# Fitting a minibinder to the helical face of TsaE

The target is TsaE from a Gammaproteobacteria bacterium, a protein that helps make the tRNA modification threonylcarbamoyladenosine. Its site is a helical surface with both hydrophobic and polar residues.

Target sequence: MNPSIILEKEKDTIKLGRKIAELLPKKYCGWMILLEGELGVGKTTLARAILGEFGHKGAVPSPTYTLVEPYDFPDGIIYHIDLYRVISLNEIEFLGWSDLYSGLMIIEWAEKFPALVNEADILIKLNYYSHGRACQLISISKRGSEILKSFKHDFFDLK

Starting binder, 65 residues: SERERIIEAAEREMEEAARRGENTNGFKFFIRLLRASIRDAEIFEEVLESYVEFLERKRAELAAR

On the target, L89, I92, W97, A115 and L116 offer nonpolar surface, alongside polar N90, S98 and N118 and acidic E93, D99 and E119. The binder faces them with helices 2 and 3. All structures and binding outcomes here are computational estimates, and none has been measured.

Each round applies mutations to the baseline, the best design so far. Mutations always refer to the binder.

## Helix 2 and its neighbours

Problem: Binder N25, in helix 2, rests against target S98 and hydrogen-bonds to its backbone and to D99. Does N25A give better predicted affinity than the baseline?

Solution: No, much poorer, and the baseline stays. The variant cannot be placed reliably on the target. Alanine has no amide, so lost side-chain hydrogen bonding is a plausible cause.

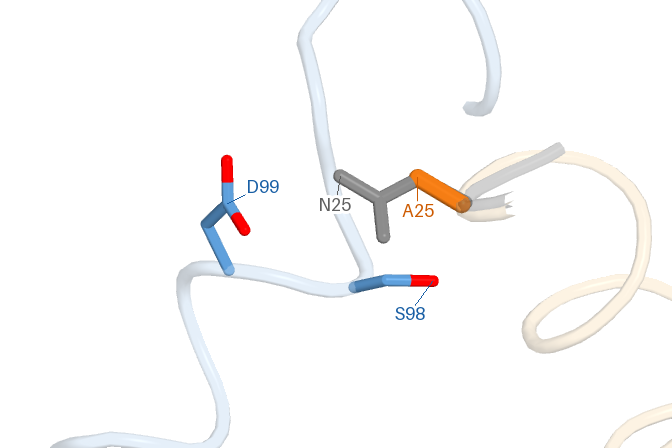
N25A is laid onto the earlier pose beside target S98 and D99, with the old side chain gray, the new one orange and target residues blue. Each close-up shows one of several predicted models, with close polar atoms joined by dashes; the description keeps to bonds found in a majority of the models.

Problem: In helix 2, F30 touches target E93, while R32 lies against Y101 and forms a salt bridge with E119. I43, in helix 3, meets P114 and A115. Would F30L/R32S/I43V be predicted to bind more weakly or more strongly?

Solution: Much more weakly, most likely, so it is dropped. No trustworthy complex emerges. All three side chains shrink and a positive charge disappears, but their effects cannot be separated.

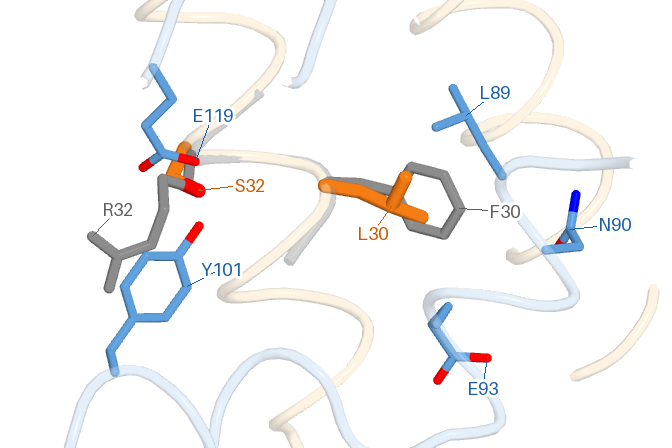
F30L and R32S are laid onto the earlier pose near target L89, N90, E93, Y101 and E119.

Problem: A36, late in helix 2, sits against target N118 and E119. Relative to the baseline, is A36G modelled as a tighter or a looser binder?

Solution: Far tighter, and it becomes the baseline. Glycine only grazes those residues, and binder S37 loses its hydrogen bond to N118, so the contacts do not explain the gain. Glycine usually costs helix stability, but removing a methyl group here may let the helix end settle more comfortably.

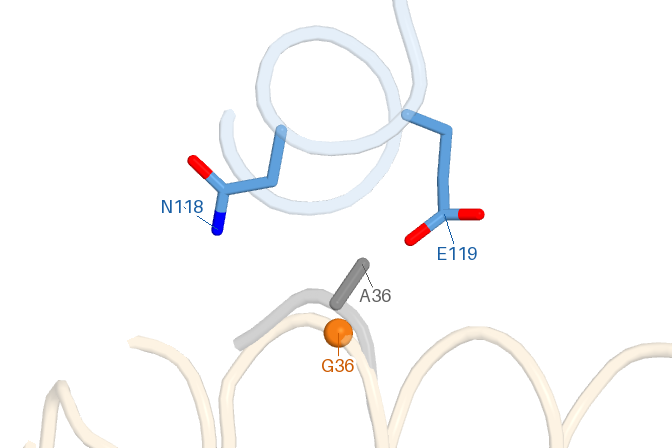
A36G is shown beside target N118 and E119.

Problem: D40 is in the loop before helix 3, and A41 and V52 are within that helix. None touches the target consistently. Is the predicted effect of D40Q/A41P/V52L on affinity positive, negative or null?

Solution: Positive, and all three carry forward. Q40 hydrogen-bonds to target N118, and G36 gains a backbone hydrogen bond with the same residue. P41 and L52 remain out of steady contact. Glutamine offers reach and a neutral amide, while proline often suits a helix's first turn, but no mutation can be credited alone.

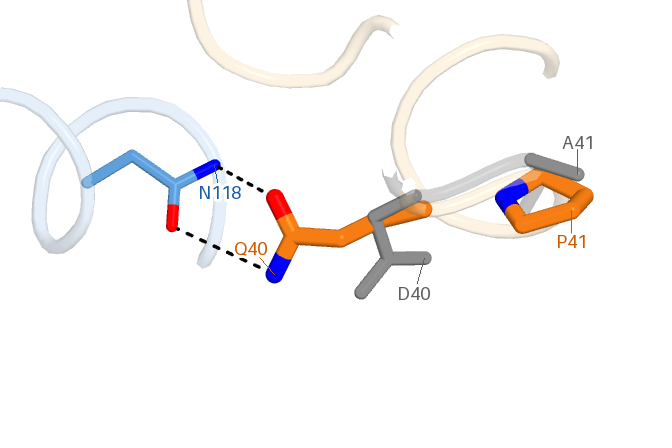
D40Q and A41P are shown with target N118.

## The hydrophobic patch and its surroundings

Problem: N25 bonds to target S98 and D99. F29, in helix 2, covers L89, I92, E93 and W97, and F54, in helix 3, touches E93. How does predicted affinity change with N25H/F29S/F54N?

Solution: It falls steeply, and the baseline stands. The binding arrangement becomes uncertain. Replacing two aromatic rings with small polar groups probably sacrifices packing, and histidine may not reproduce asparagine's bonding geometry.

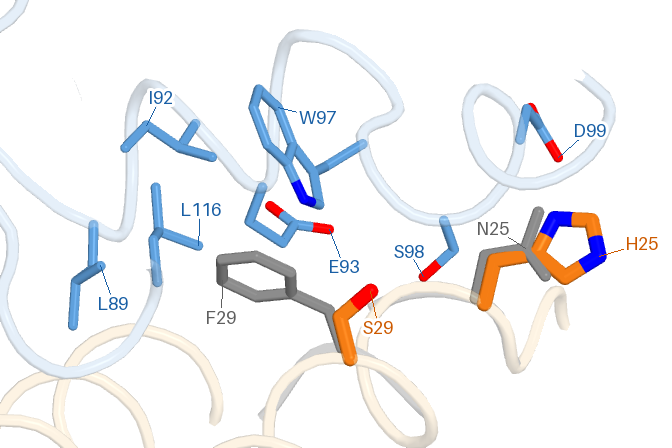
F29S and N25H are laid onto the earlier pose near target L89, I92, W97, S98 and D99.

Problem: L33, in helix 2, nestles against target L89, A115, L116 and E119, while N25 meets S98 and D99 and F54 meets E93. Is N25V/L33K/F54Y predicted to be affinity-enhancing, affinity-reducing or affinity-neutral?

Solution: Strongly affinity-reducing, so it is set aside. The model finds no dependable placement. Lysine would bring a charge into mostly nonpolar surroundings, and valine lacks N25's amide. Either could contribute, and the extra hydroxyl at 54 cannot be judged separately.

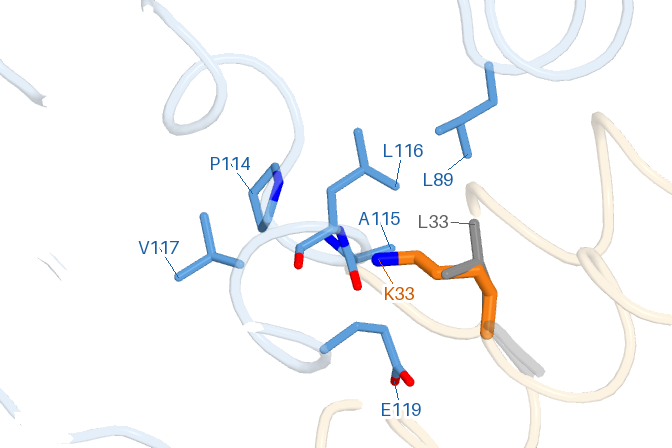
L33K is laid onto the earlier pose near target L89, A115, L116 and E119.

Problem: F27 in helix 2, R39 in the loop and L48 in helix 3 have no lasting contact with the target. Does F27Y/R39D/L48Y give better predicted affinity than the baseline?

Solution: Yes, better, and this is the new baseline. The replacements also stay off the target, so direct contacts offer no explanation. The benefit may come through the binder's own fold or charge distribution.

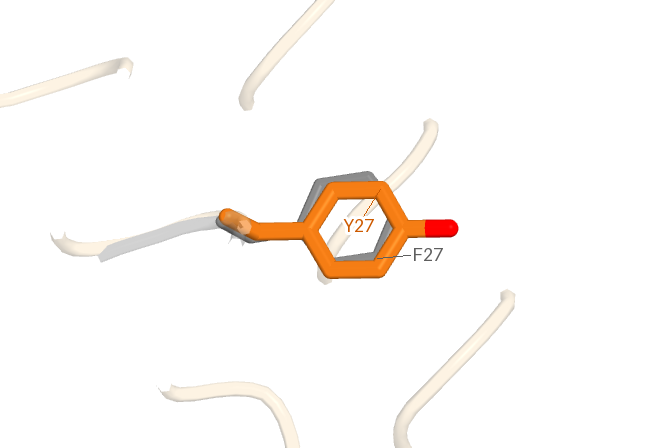
F27Y is shown with no target residue close enough to draw.

Problem: R32 lies against target Y101 and E119, and L33 against L89, A115, L116 and E119. S50, in helix 3, touches L89 and makes a backbone hydrogen bond with N90. Would R32Y/L33S/S50A be expected to bind more weakly or more strongly?

Solution: Much more weakly, and it is not kept. The binder adopts a different pose. Y32 meets target L67 and L95, S33 touches T66 and bonds to the backbone of Y65 and T66, and A50 brushes P61, T66 and E69. Losing leucine's bulk and arginine's charge together may leave too little to favor the original site.

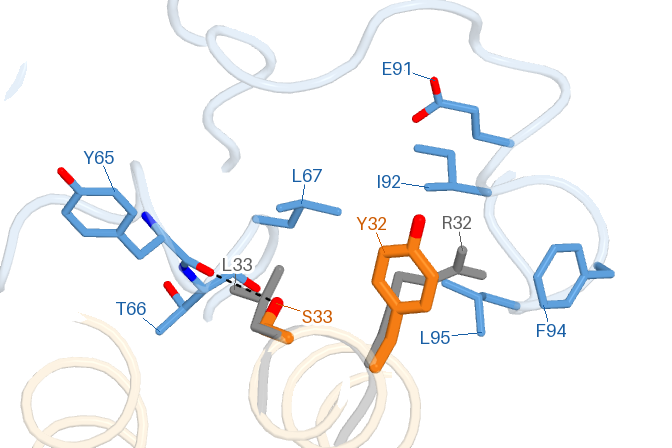
L33S and R32Y are shown with the old binder laid onto the new pose, near target Y65, T66, L67 and L95.

Problem: The ring of F29 spans target L89, I92, E93 and W97. Is F29L modelled as a tighter or a looser binder than the baseline?

Solution: Far looser, so F29 stays. This mutation alone leaves the complex without a reliable structure. Leucine is hydrophobic too, which suggests that the patch needs the size or flat shape of phenylalanine.

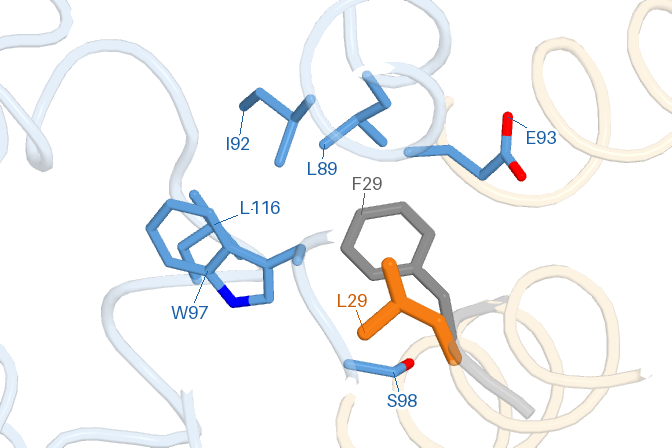
F29L is laid onto the earlier pose near target L89, I92, E93 and W97.

Problem: N25 bonds to target S98 and D99. In helix 3, I43 meets P114 and A115, and V47 meets L89. Is the predicted effect of N25Y/I43F/V47M positive, negative or null?

Solution: Strongly negative, and the baseline is unchanged. No convincing bound arrangement appears. Every replacement is larger, so crowding is plausible, although the loss of N25's amide could also account for it.

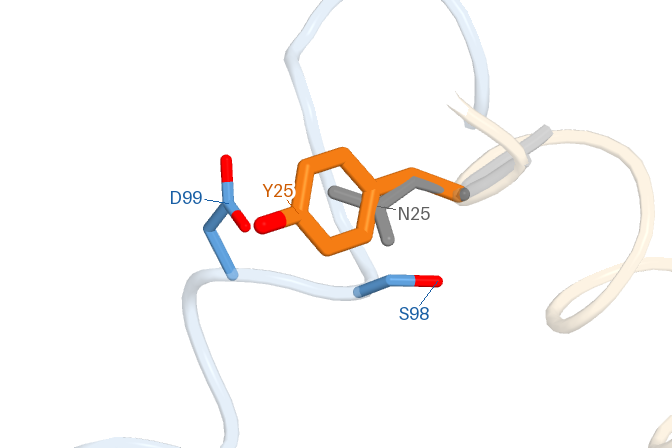
N25Y is laid onto the earlier pose beside target S98 and D99.

## The acidic side of the site

Problem: K28, in helix 2, just grazes target S98. R32 contacts Y101 and E119, and L33 contacts L89, A115, L116 and E119. What happens to predicted affinity with K28Q/R32D/L33I?

Solution: It drops sharply, and the variant is discarded. Its position on the target is unresolved. Two positive charges vanish and an acid arrives near E119, which probably disfavors this acidic surface. Isoleucine's branching may also fit less well than leucine's.

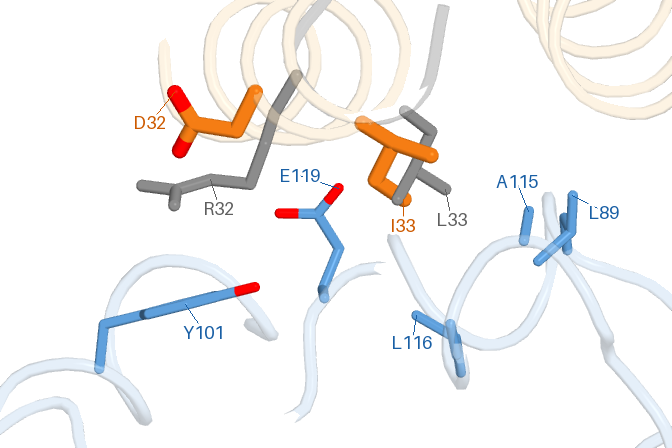
L33I and R32D are shown with target L89, Y101, A115, L116 and E119.

Problem: R32 lies along target Y101 and E119. Is R32E on its own expected to enhance affinity, reduce it or leave it neutral?

Solution: It is expected to reduce it greatly, so R32 stays. E32 puts a negative charge close to E119, and N25 loses its hydrogen bonds to S98 and D99. Repulsion likely disturbs the seating of helix 2, even two turns away.

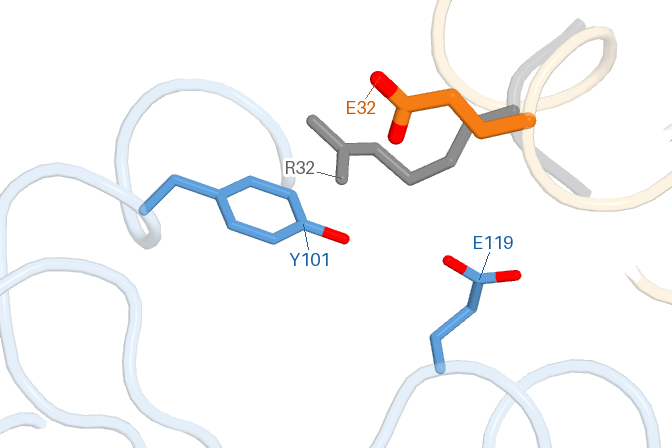
R32E is shown beside target Y101 and E119.

Problem: G26, in helix 2, makes only glancing contact with target E93. Does G26I give better predicted affinity than the baseline?

Solution: No, far poorer, and glycine is retained. I26 presses against E93, and R32 gains a salt bridge with E119. However, N25 loses its bonds to S98 and D99, and F29 loses contact with E93. The added bulk seems to wedge the helix out of position, outweighing the new contacts.

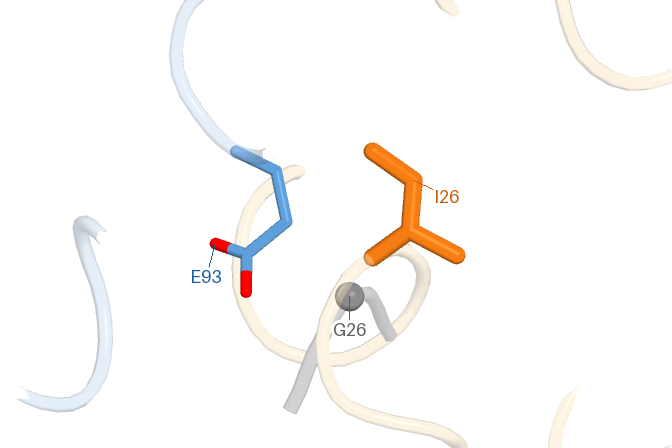
G26I is shown next to target E93.

Problem: N25 bonds to target S98 and D99. In helix 3, E53 hydrogen-bonds to N90 and F54 touches E93. Would N25A/E53Q/F54T be predicted to bind more weakly or more strongly?

Solution: More weakly, most likely, and the baseline holds. A25 keeps a backbone hydrogen bond with S98 but loses D99. Q53 only skims N90, which now bonds to T54. Binder K58 gains a salt bridge with E93, while F29 slips off L89.

N25A fared worse in the first round. The improved baseline or the accompanying mutations may cushion it here, so the site can evidently be occupied without N25 in the model.

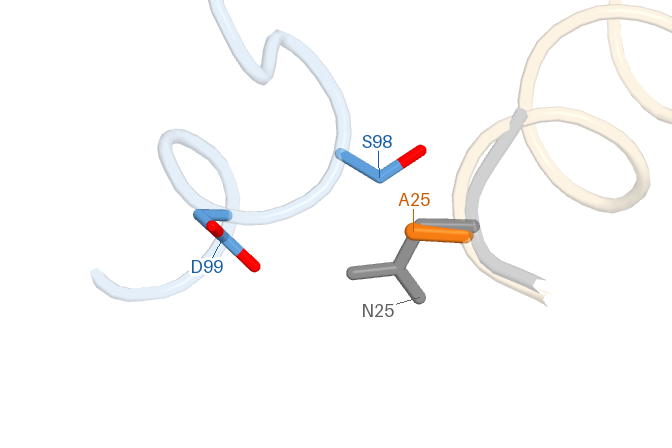
N25A is shown beside target S98 and D99.

Problem: R32 contacts target Y101 and E119. Relative to the baseline, is R32K modelled as tighter or looser?

Solution: Neither; predicted affinity is about equal, and the baseline keeps arginine. K32 preserves both contacts and forms a salt bridge with E119. Together with R32E, this suggests that a long, positive side chain matters more than arginine's particular head group.

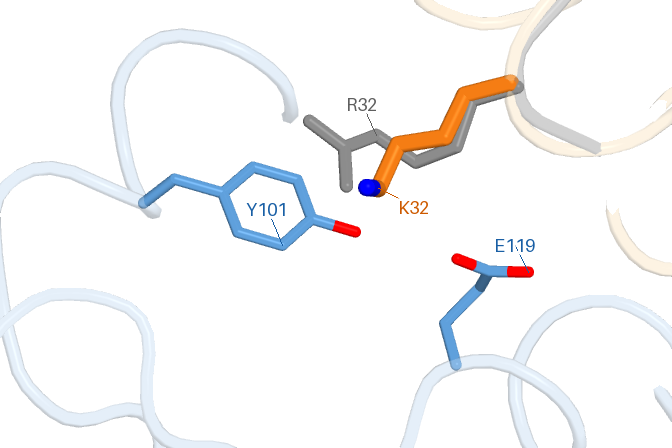
R32K is shown with target Y101 and E119.

Problem: N25 bonds to target S98 and D99, R32 meets Y101 and E119, and E53 bonds to N90. Is the predicted effect of N25R/R32F/E53W positive, negative or null?

Solution: Strongly negative, and none is adopted. The model cannot settle on a complex. Bulky groups replace two hydrogen-bonding residues, and position 32 loses its charge. Any of these could be responsible.

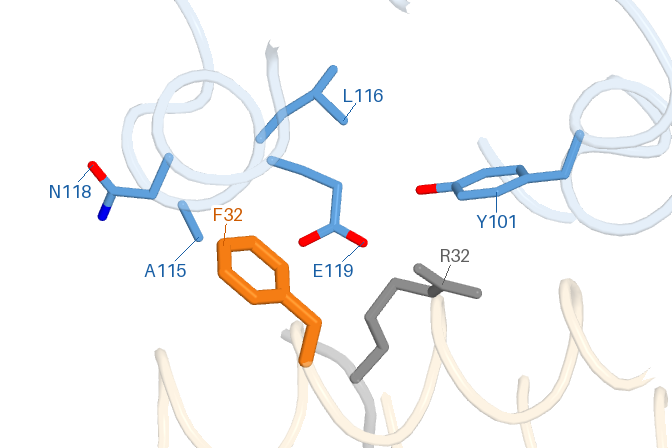
R32F is laid onto the earlier pose near target Y101, A115, L116, N118 and E119.

## The interface as a whole

The best design is the baseline from round seven, carrying F27Y/A36G/R39D/D40Q/A41P/L48Y/V52L. Its interface is modelled with confidence, and its predicted binding is far better than the start's.

Final sequence: SERERIIEAAEREMEEAARRGENTNGYKFFIRLLRGSIDQPEIFEEVYESYLEFLERKRAELAAR

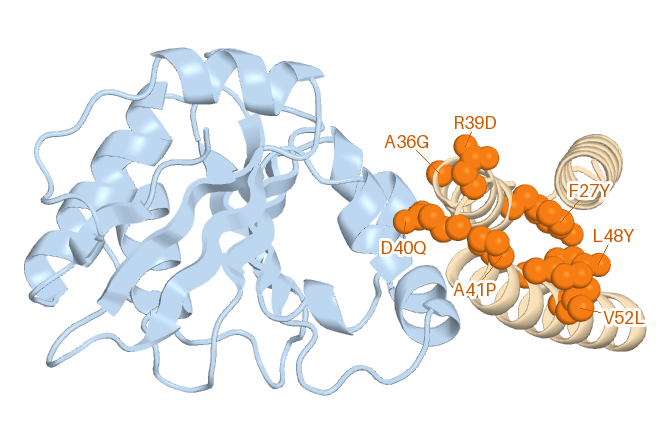
The final complex shows the target in pale blue and the binder in pale orange, with side chains that differ from the start as orange spheres.

The predictions favor a hydrophobic centre with closely fitted polar edges. On binder helix 2, they favor phenylalanine at 29 over target L89, I92 and W97, asparagine at 25 for S98 and D99, and arginine or lysine at 32 beside Y101 and E119. Glycine suits positions 26 and 36, where space appears limited. Single mutations support each of these choices.

Other preferences rest on grouped mutations and are less certain. Binder L33, I43 and V47 supply medium-sized nonpolar side chains for target L89 and the P114–L116 stretch. Q40 bonds to N118, S50 and E53 engage N90, and F30 and F54 rest against E93. R57 also forms a salt bridge with E93, though it is never varied.

Above all, the predictions argue against an acid at 32, a smaller side chain at 29, bulk at 26 and giving up the amide at 25. They favor keeping those features while exploring the loop and positions outside the interface.